# Mutating a nanobody against a Chloroflexota cysteine methyltransferase

The surface covered by this nanobody consisted of short helices and adjoining loops, where aromatic and aliphatic side chains lay among charged ones. It belonged to a cysteine methyltransferase from Chloroflexota, of which the sequence here may be a single domain.

Target: MNEQAASPELPLYERIYALVCQIPPGRVATYGQIANIVGGCSARLVGYAMAALRNMERPEVPWQRVINRSGKISIHDPIGKYHQRELLEQEGVYFDRNDQIDFKEFGWLGPP

Starting nanobody: QVQLAESGGGLVQAGGSLRLSCAASGRTFSLAVMGWFRQAPGKERDFVAGISARSGRKYYADSVKGRFTITRDNYKNTLYLQMDSLKPEDTAVYYCKGVAVLPNSYVYTDVWGQGTLVTVSS

Predicted structure:
Amino acid sequence: MNEQAASPELPLYERIYALVCQIPPGRVATYGQIANIVGGCSARLVGYAMAALRNMERPEVPWQRVINRSGKISIHDPIGKYHQRELLEQEGVYFDRNDQIDFKEFGWLGPP
Amino acid sequence: QVQLAESGGGLVQAGGSLRLSCAASGRTFSLAVMGWFRQAPGKERDFVAGISARSGRKYYADSVKGRFTITRDNYKNTLYLQMDSLKPEDTAVYYCKGVAVLPNSYVYTDVWGQGTLVTVSS
Repeated sequence: MNEQAASPELPLYERIYALVCQIPPGRVATYGQIANIVGGCSARLVGYAMAALRNMERPEVPWQRVINRSGKISIHDPIGKYHQRELLEQEGVYFDRNDQIDFKEFGWLGPP
Repeated sequence: QVQLAESGGGLVQAGGSLRLSCAASGRTFSLAVMGWFRQAPGKERDFVAGISARSGRKYYADSVKGRFTITRDNYKNTLYLQMDSLKPEDTAVYYCKGVAVLPNSYVYTDVWGQGTLVTVSS
């Protein structure tokens, strides 16, 4: 993809977005996984970066592919939660009876 | 920009029924999920019901399940909330909310209506 996980000179949010863009359709990553690969940030900060995409002109960033470590959607607003679920289901991701995604089946292994 | 306009609120006696409408207008957008929220005096805005456009899946708060029915008319781009067996506790300003998305894009915007008052007298 990129020559590296985005240039170290880029703002932190841009590095997060560049990495999230590498998650393939039908795969999911955790906030912690993204934070660990980017470095210098927490899972919470990754969550803030995903939320900041609202109304931004970043049509390419597949924010829906980032979920919590329990395999669940973290969005508290019910309408937003249902939106993320709909997007993931369109990509073939399955939610079990507990609204959890199986990381063994759908988890992203990270960039090559 | 998408705009949402609610109508159908009013005064009704307990046990009665009302149907709320939410008309969407504006440039071509996909309304991926739409729903209803309500805010009683002095309280926070609470989720009532939602519907997903693609799957048609419907969601209800426990407090209204079995009494309220959400539907959507895609031709008219209009969301409905049929409210039956109304209780004084249902008194609130009801707001329509939607998630507007551009086709083939992850860009999205939350859109709110202005609200319509429902008063349920005992």

Every structure and outcome below was predicted by computer, not measured in a laboratory. Residues are numbered sequentially along each chain, without an antibody numbering scheme. Each step mutated the working design, meaning the best one so far, and was judged against it.

## Step 1: V101->I

For the V101->I variant, predicted affinity for the target fell. The binder's V101, in CDR3, had only grazed the target's H83. With isoleucine there was no reliable pose, and so faint an original contact did not explain the loss. Valine stayed.

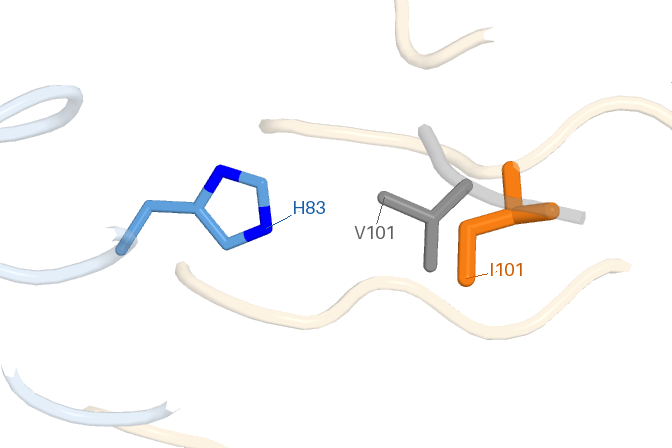
V101->I beside the target's H83, with the old side chain gray, the new one orange and target residues blue. Each close-up shows one of several predicted models, with close polar atoms joined by dashes; a bond that most other predictions lack is treated as absent in the text.

## Step 2: Y59->G

Given Y59->G, the binder was expected to bind far worse. Y59, in CDR2, had rested against the target's Y82, and the glycine variant could not be placed with confidence. Glycine removes the ring and loosens the backbone, either of which could have mattered. Tyrosine was kept.

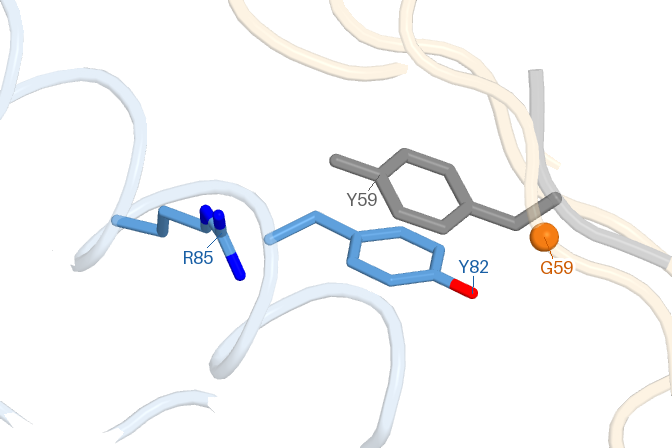
Y59->G near the target's Y82 and R85.

## Step 3: V33->F

With V33->F, the modelled grip was much weaker. V33, in CDR1, had nestled against the target's I79, Y82 and H83, whereas phenylalanine yielded no trustworthy pose. A site already so enclosed probably lacked room for a ring, and the mutation was dropped.

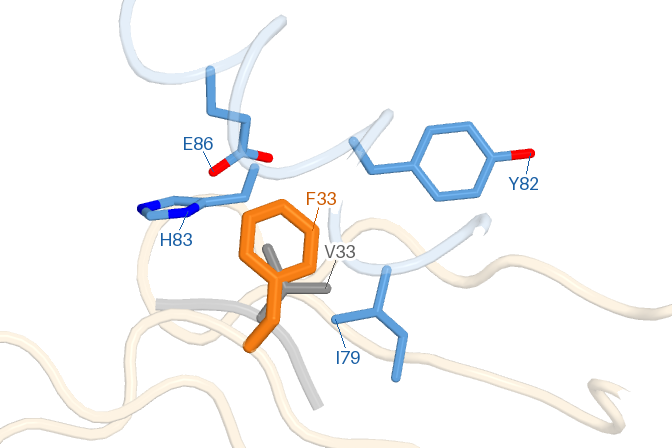
V33->F among the target's I79, Y82, H83 and E86.

## Step 4: V99->I

Predicted affinity rose for the V99->I variant. Valine at this CDR3 position had leaned on the target's H83; isoleucine kept that contact and also reached I79. Its extra carbon plausibly filled a small hydrophobic gap while preserving valine's branched shape. This became the working design.

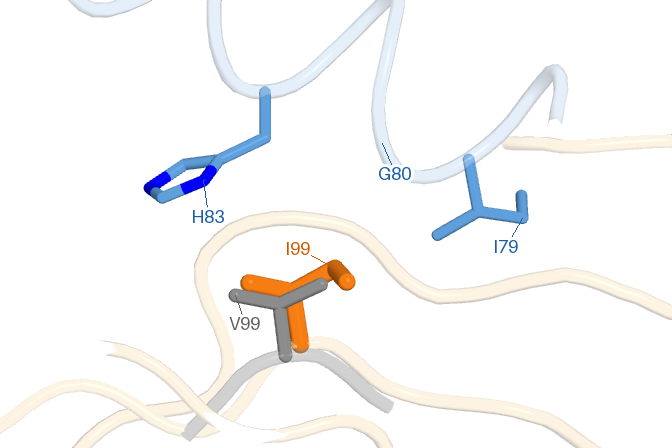
V99->I with the target's I79, G80 and H83.

## Step 5: R54->T

Once given R54->T, the binder was predicted to bind less well. Its R54, in CDR2, had lain against the target's Q90. Threonine gave that up and hydrogen-bonded to the target's E86, while the neighboring binder residue S55 lost its backbone hydrogen bond to that glutamate. The new bond apparently did not repay the losses, so arginine remained.

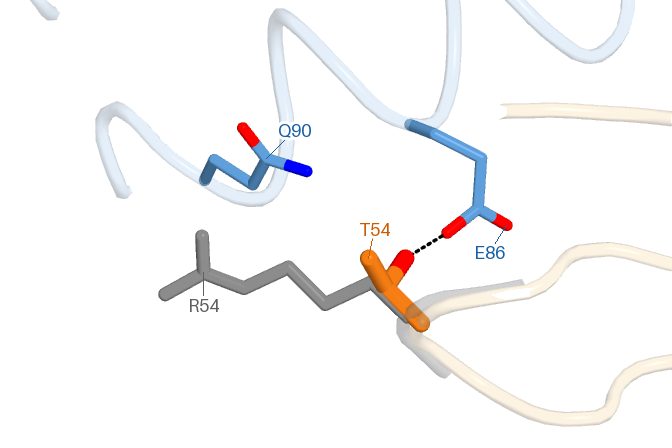
R54->T near the target's E86 and Q90.

## Step 6: A32->I

With A32->I, the computed grip weakened sharply. A32, in CDR1, had just brushed the target's H83, and isoleucine left the complex without a dependable pose. A light contact need not mean spare room: the branched side chain may have crowded the histidine or its own loop. It was discarded.

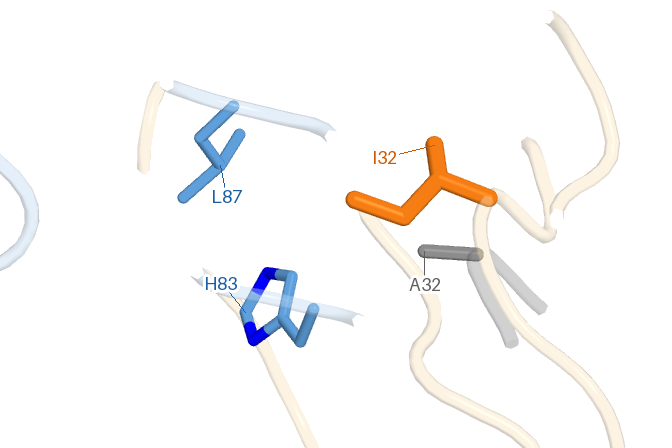
A32->I near the target's H83 and L87.

## Step 7: A32->M

For the A32->M variant, predicted affinity dropped steeply. Alanine's slight touch on the target's H83 again gave way to an uncertain pose. Methionine is unbranched and flexible, which suggested that hydrophobic bulk, more than branching, was the trouble. The working design kept alanine.

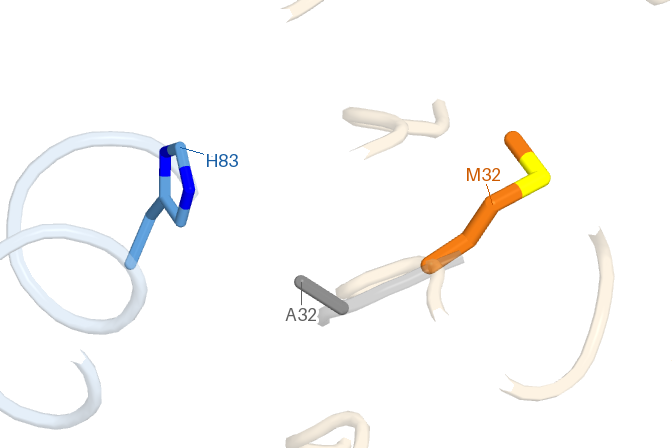
A32->M beside the target's H83.

## Step 8: I99->F

Given I99->F, the binder was expected to bind much more weakly. I99 had fitted against the target's I79 and H83, but no convincing pose emerged with phenylalanine. The space that accepted one extra carbon seemed too small, or wrongly shaped, for a rigid ring. Isoleucine stayed.

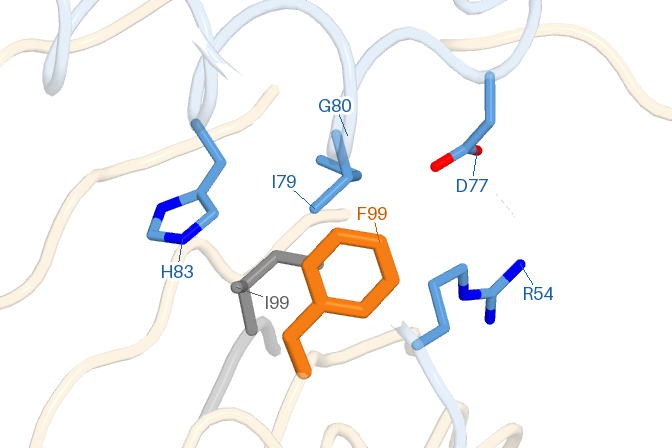
I99->F with the target's R54, D77, I79, G80 and H83.

## Step 9: R57->Y and I99->F

With R57->Y and I99->F together, the modelled grip was far poorer. R57, in CDR2, had sat near the like charge of the target's R85, and I99 against its I79 and H83. The variant had no reliable pose. Removing a repulsion could help in principle, but I99->F had been very damaging alone, so the tyrosine's effect could not be read. Neither was kept.

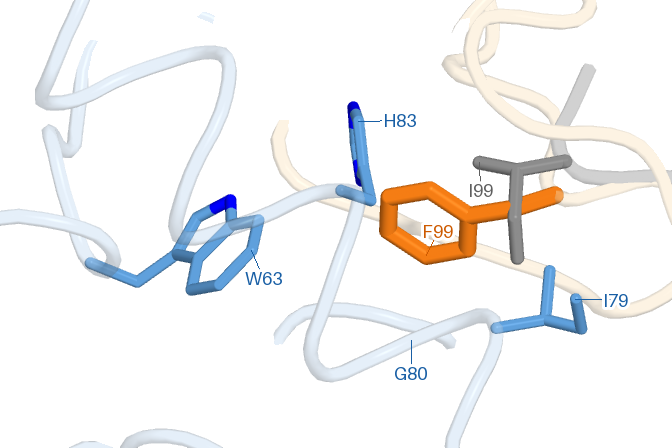
I99->F near the target's W63, I79, G80 and H83, with the variant laid onto the earlier design's pose.

## Step 10: S52->M and Y108->I

Predicted affinity fell a long way for the variant with S52->M and Y108->I. S52, in CDR2, had skimmed the target's Y82 and E86, while Y108, in CDR3, had pressed against the target's R54, W63 and H83. The new complex could not be confidently modelled. Crowding by methionine or loss of the aromatic face could have been responsible, and both mutations were set aside.

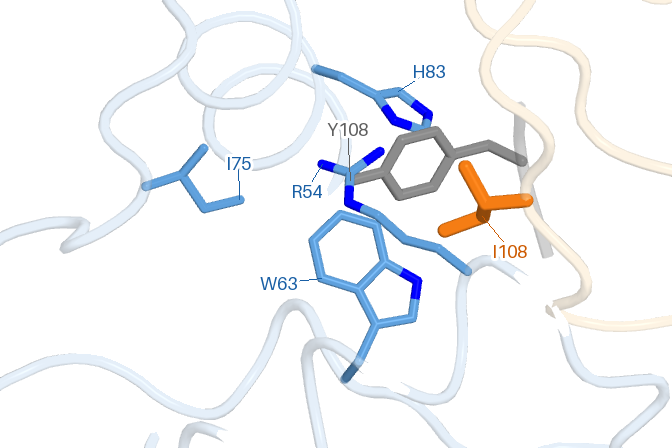
Y108->I with the target's R54, W63, I75 and H83.

## Step 11: S55->Y and Y106->W

Given S55->Y and Y106->W, the binder was predicted to bind worse. S55 had held the target's E86 through hydrogen bonds, including a backbone one; tyrosine merely lay against it.

In CDR3, W106 preserved Y106's backbone hydrogen bonds with the target's P59 and W63 and its packing along E60, V61, P62 and Q64. It gained the target's L87 but lost the hydrogen bond to R65. Both mutations thus traded polar bonds for packing, and neither could be blamed separately. The working design stood.

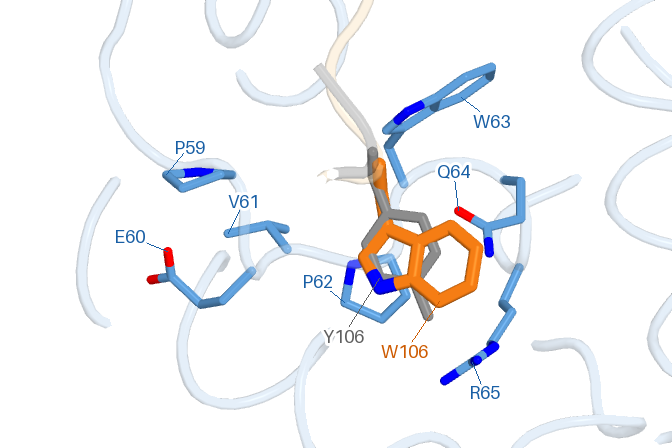
Y106->W along the target's P59 to R65.

## Step 12: Y59->T and Y106->P

With Y59->T and Y106->P, the computed grip was greatly weakened. Y59 had covered the target's Y82, and Y106 had engaged its stretch from P59 to R65. No credible pose remained. Both rings were gone, and proline also restricts the backbone and cannot donate a backbone hydrogen bond, so several causes were possible. Both tyrosines were retained.

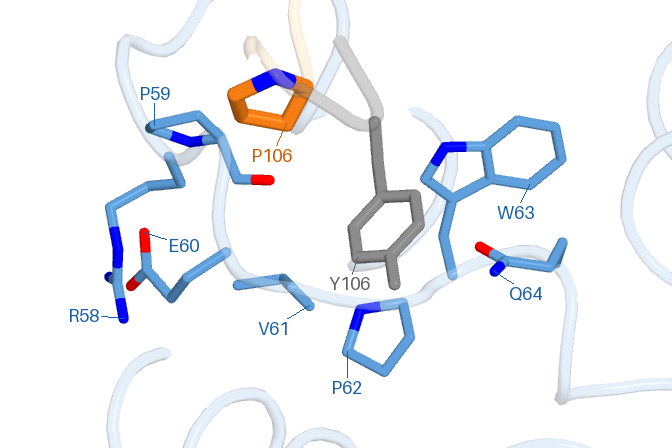
Y106->P near the target's R58 to Q64, with the variant laid onto the earlier design's pose.

## Step 13: Y108->W

For the Y108->W variant, predicted affinity increased. Tryptophan kept the binder's contacts with the target's R54, W63 and H83 and extended to G80. A broad ring suits arginine and aromatic neighbors, and it probably covered more of this patch. W108 joined I99 in the working design.

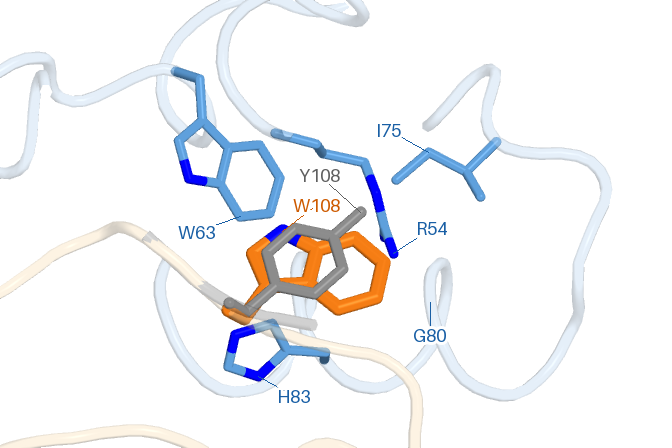
Y108->W among the target's R54, W63, I75, G80 and H83.

## Step 14: A32->S and W108->Y

Given A32->S and W108->Y, the binder was expected to bind better. Where alanine had hardly met the target's H83, serine packed against it and formed a hydrogen bond. The restored Y108 let go of the target's G80 but kept R54, W63 and H83.

This variant differed from the step 4 design only by S32, yet beat the design that had displaced it. That pointed to serine, small and polar where isoleucine and methionine had been bulky and greasy. Both mutations were carried forward; S32 with W108 went untested.

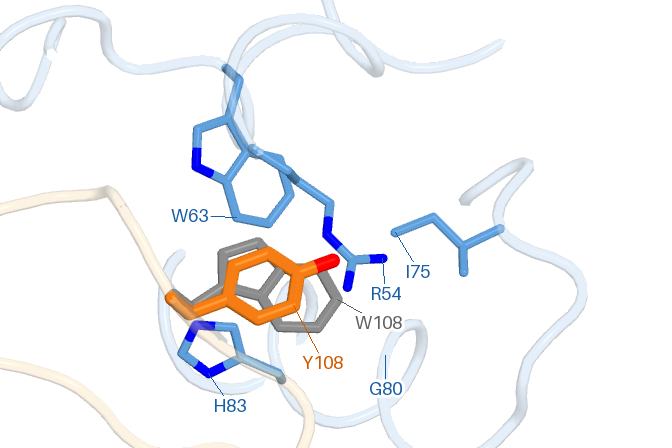
W108->Y with the target's R54, W63, I75, G80 and H83.

## Step 15: V107->G

With V107->G, the modelled grip was about the same. V107, in CDR3, had rested on the target's P59, while glycine only brushed M56 and P59. That packing seemed to contribute little, but with no gain from removing it, valine stayed.

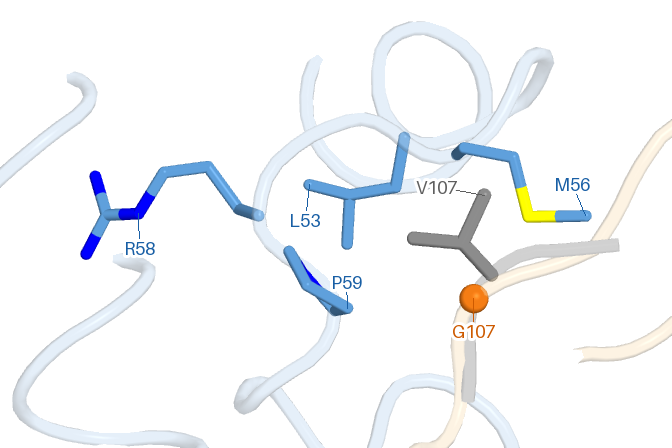
V107->G near the target's L53, M56, R58 and P59.

## Step 16: P103->L

Predicted affinity declined for the P103->L variant. Neither residue at this CDR3 position made lasting contact with the target, so the contacts offered no explanation. Proline may have helped shape the loop, and it was kept.

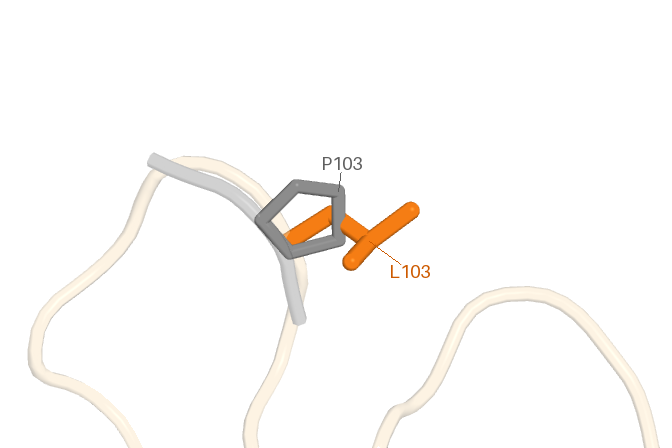
P103->L, with no target residue close enough to be drawn.

## What this target wants from a binder

The best design came from step 14. It differed from the start by A32->S and V99->I, had a confidently modelled interface and was predicted to bind far better.

Final nanobody: QVQLAESGGGLVQAGGSLRLSCAASGRTFSLSVMGWFRQAPGKERDFVAGISARSGRKYYADSVKGRFTITRDNYKNTLYLQMDSLKPEDTAVYYCKGIAVLPNSYVYTDVWGQGTLVTVSS

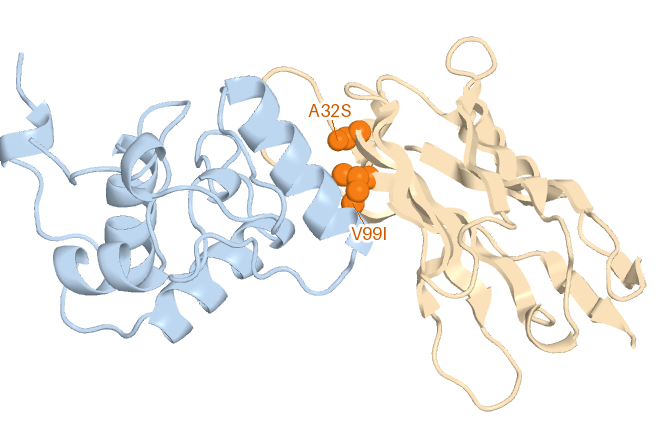
The whole final complex, with the target pale blue, the binder pale orange and side chains that differ from the start as orange spheres.

Around the target's I79, Y82 and H83, the predictions favored a close fit: a small hydrogen-bonding serine at binder position 32, compact valine at 33 and isoleucine at 99. They also favored aromatic binder residues at 59, against the target's Y82, and at 108, against its R54, W63 and H83, where tryptophan had the edge alongside A32.

The favored design tied the binder's Y106 to the target's P59 to R65 stretch, and its S52 and S55 to the target's E86, through hydrogen bonds. Its framework F37 and F47 covered the target's P78 region, while its R57, K97 and D110 formed salt bridges with the target's E89, D77 and R54, respectively. None of those supporting residues was tested alone.

The predictions argued against bulky hydrophobic side chains at binder position 32, phenylalanine at 33 or 99, glycine at 59 and trading away hydrogen bonds for packing. They also favored leaving the binder's R54, V101 and P103 in place, although the last two made little or no contact with the target.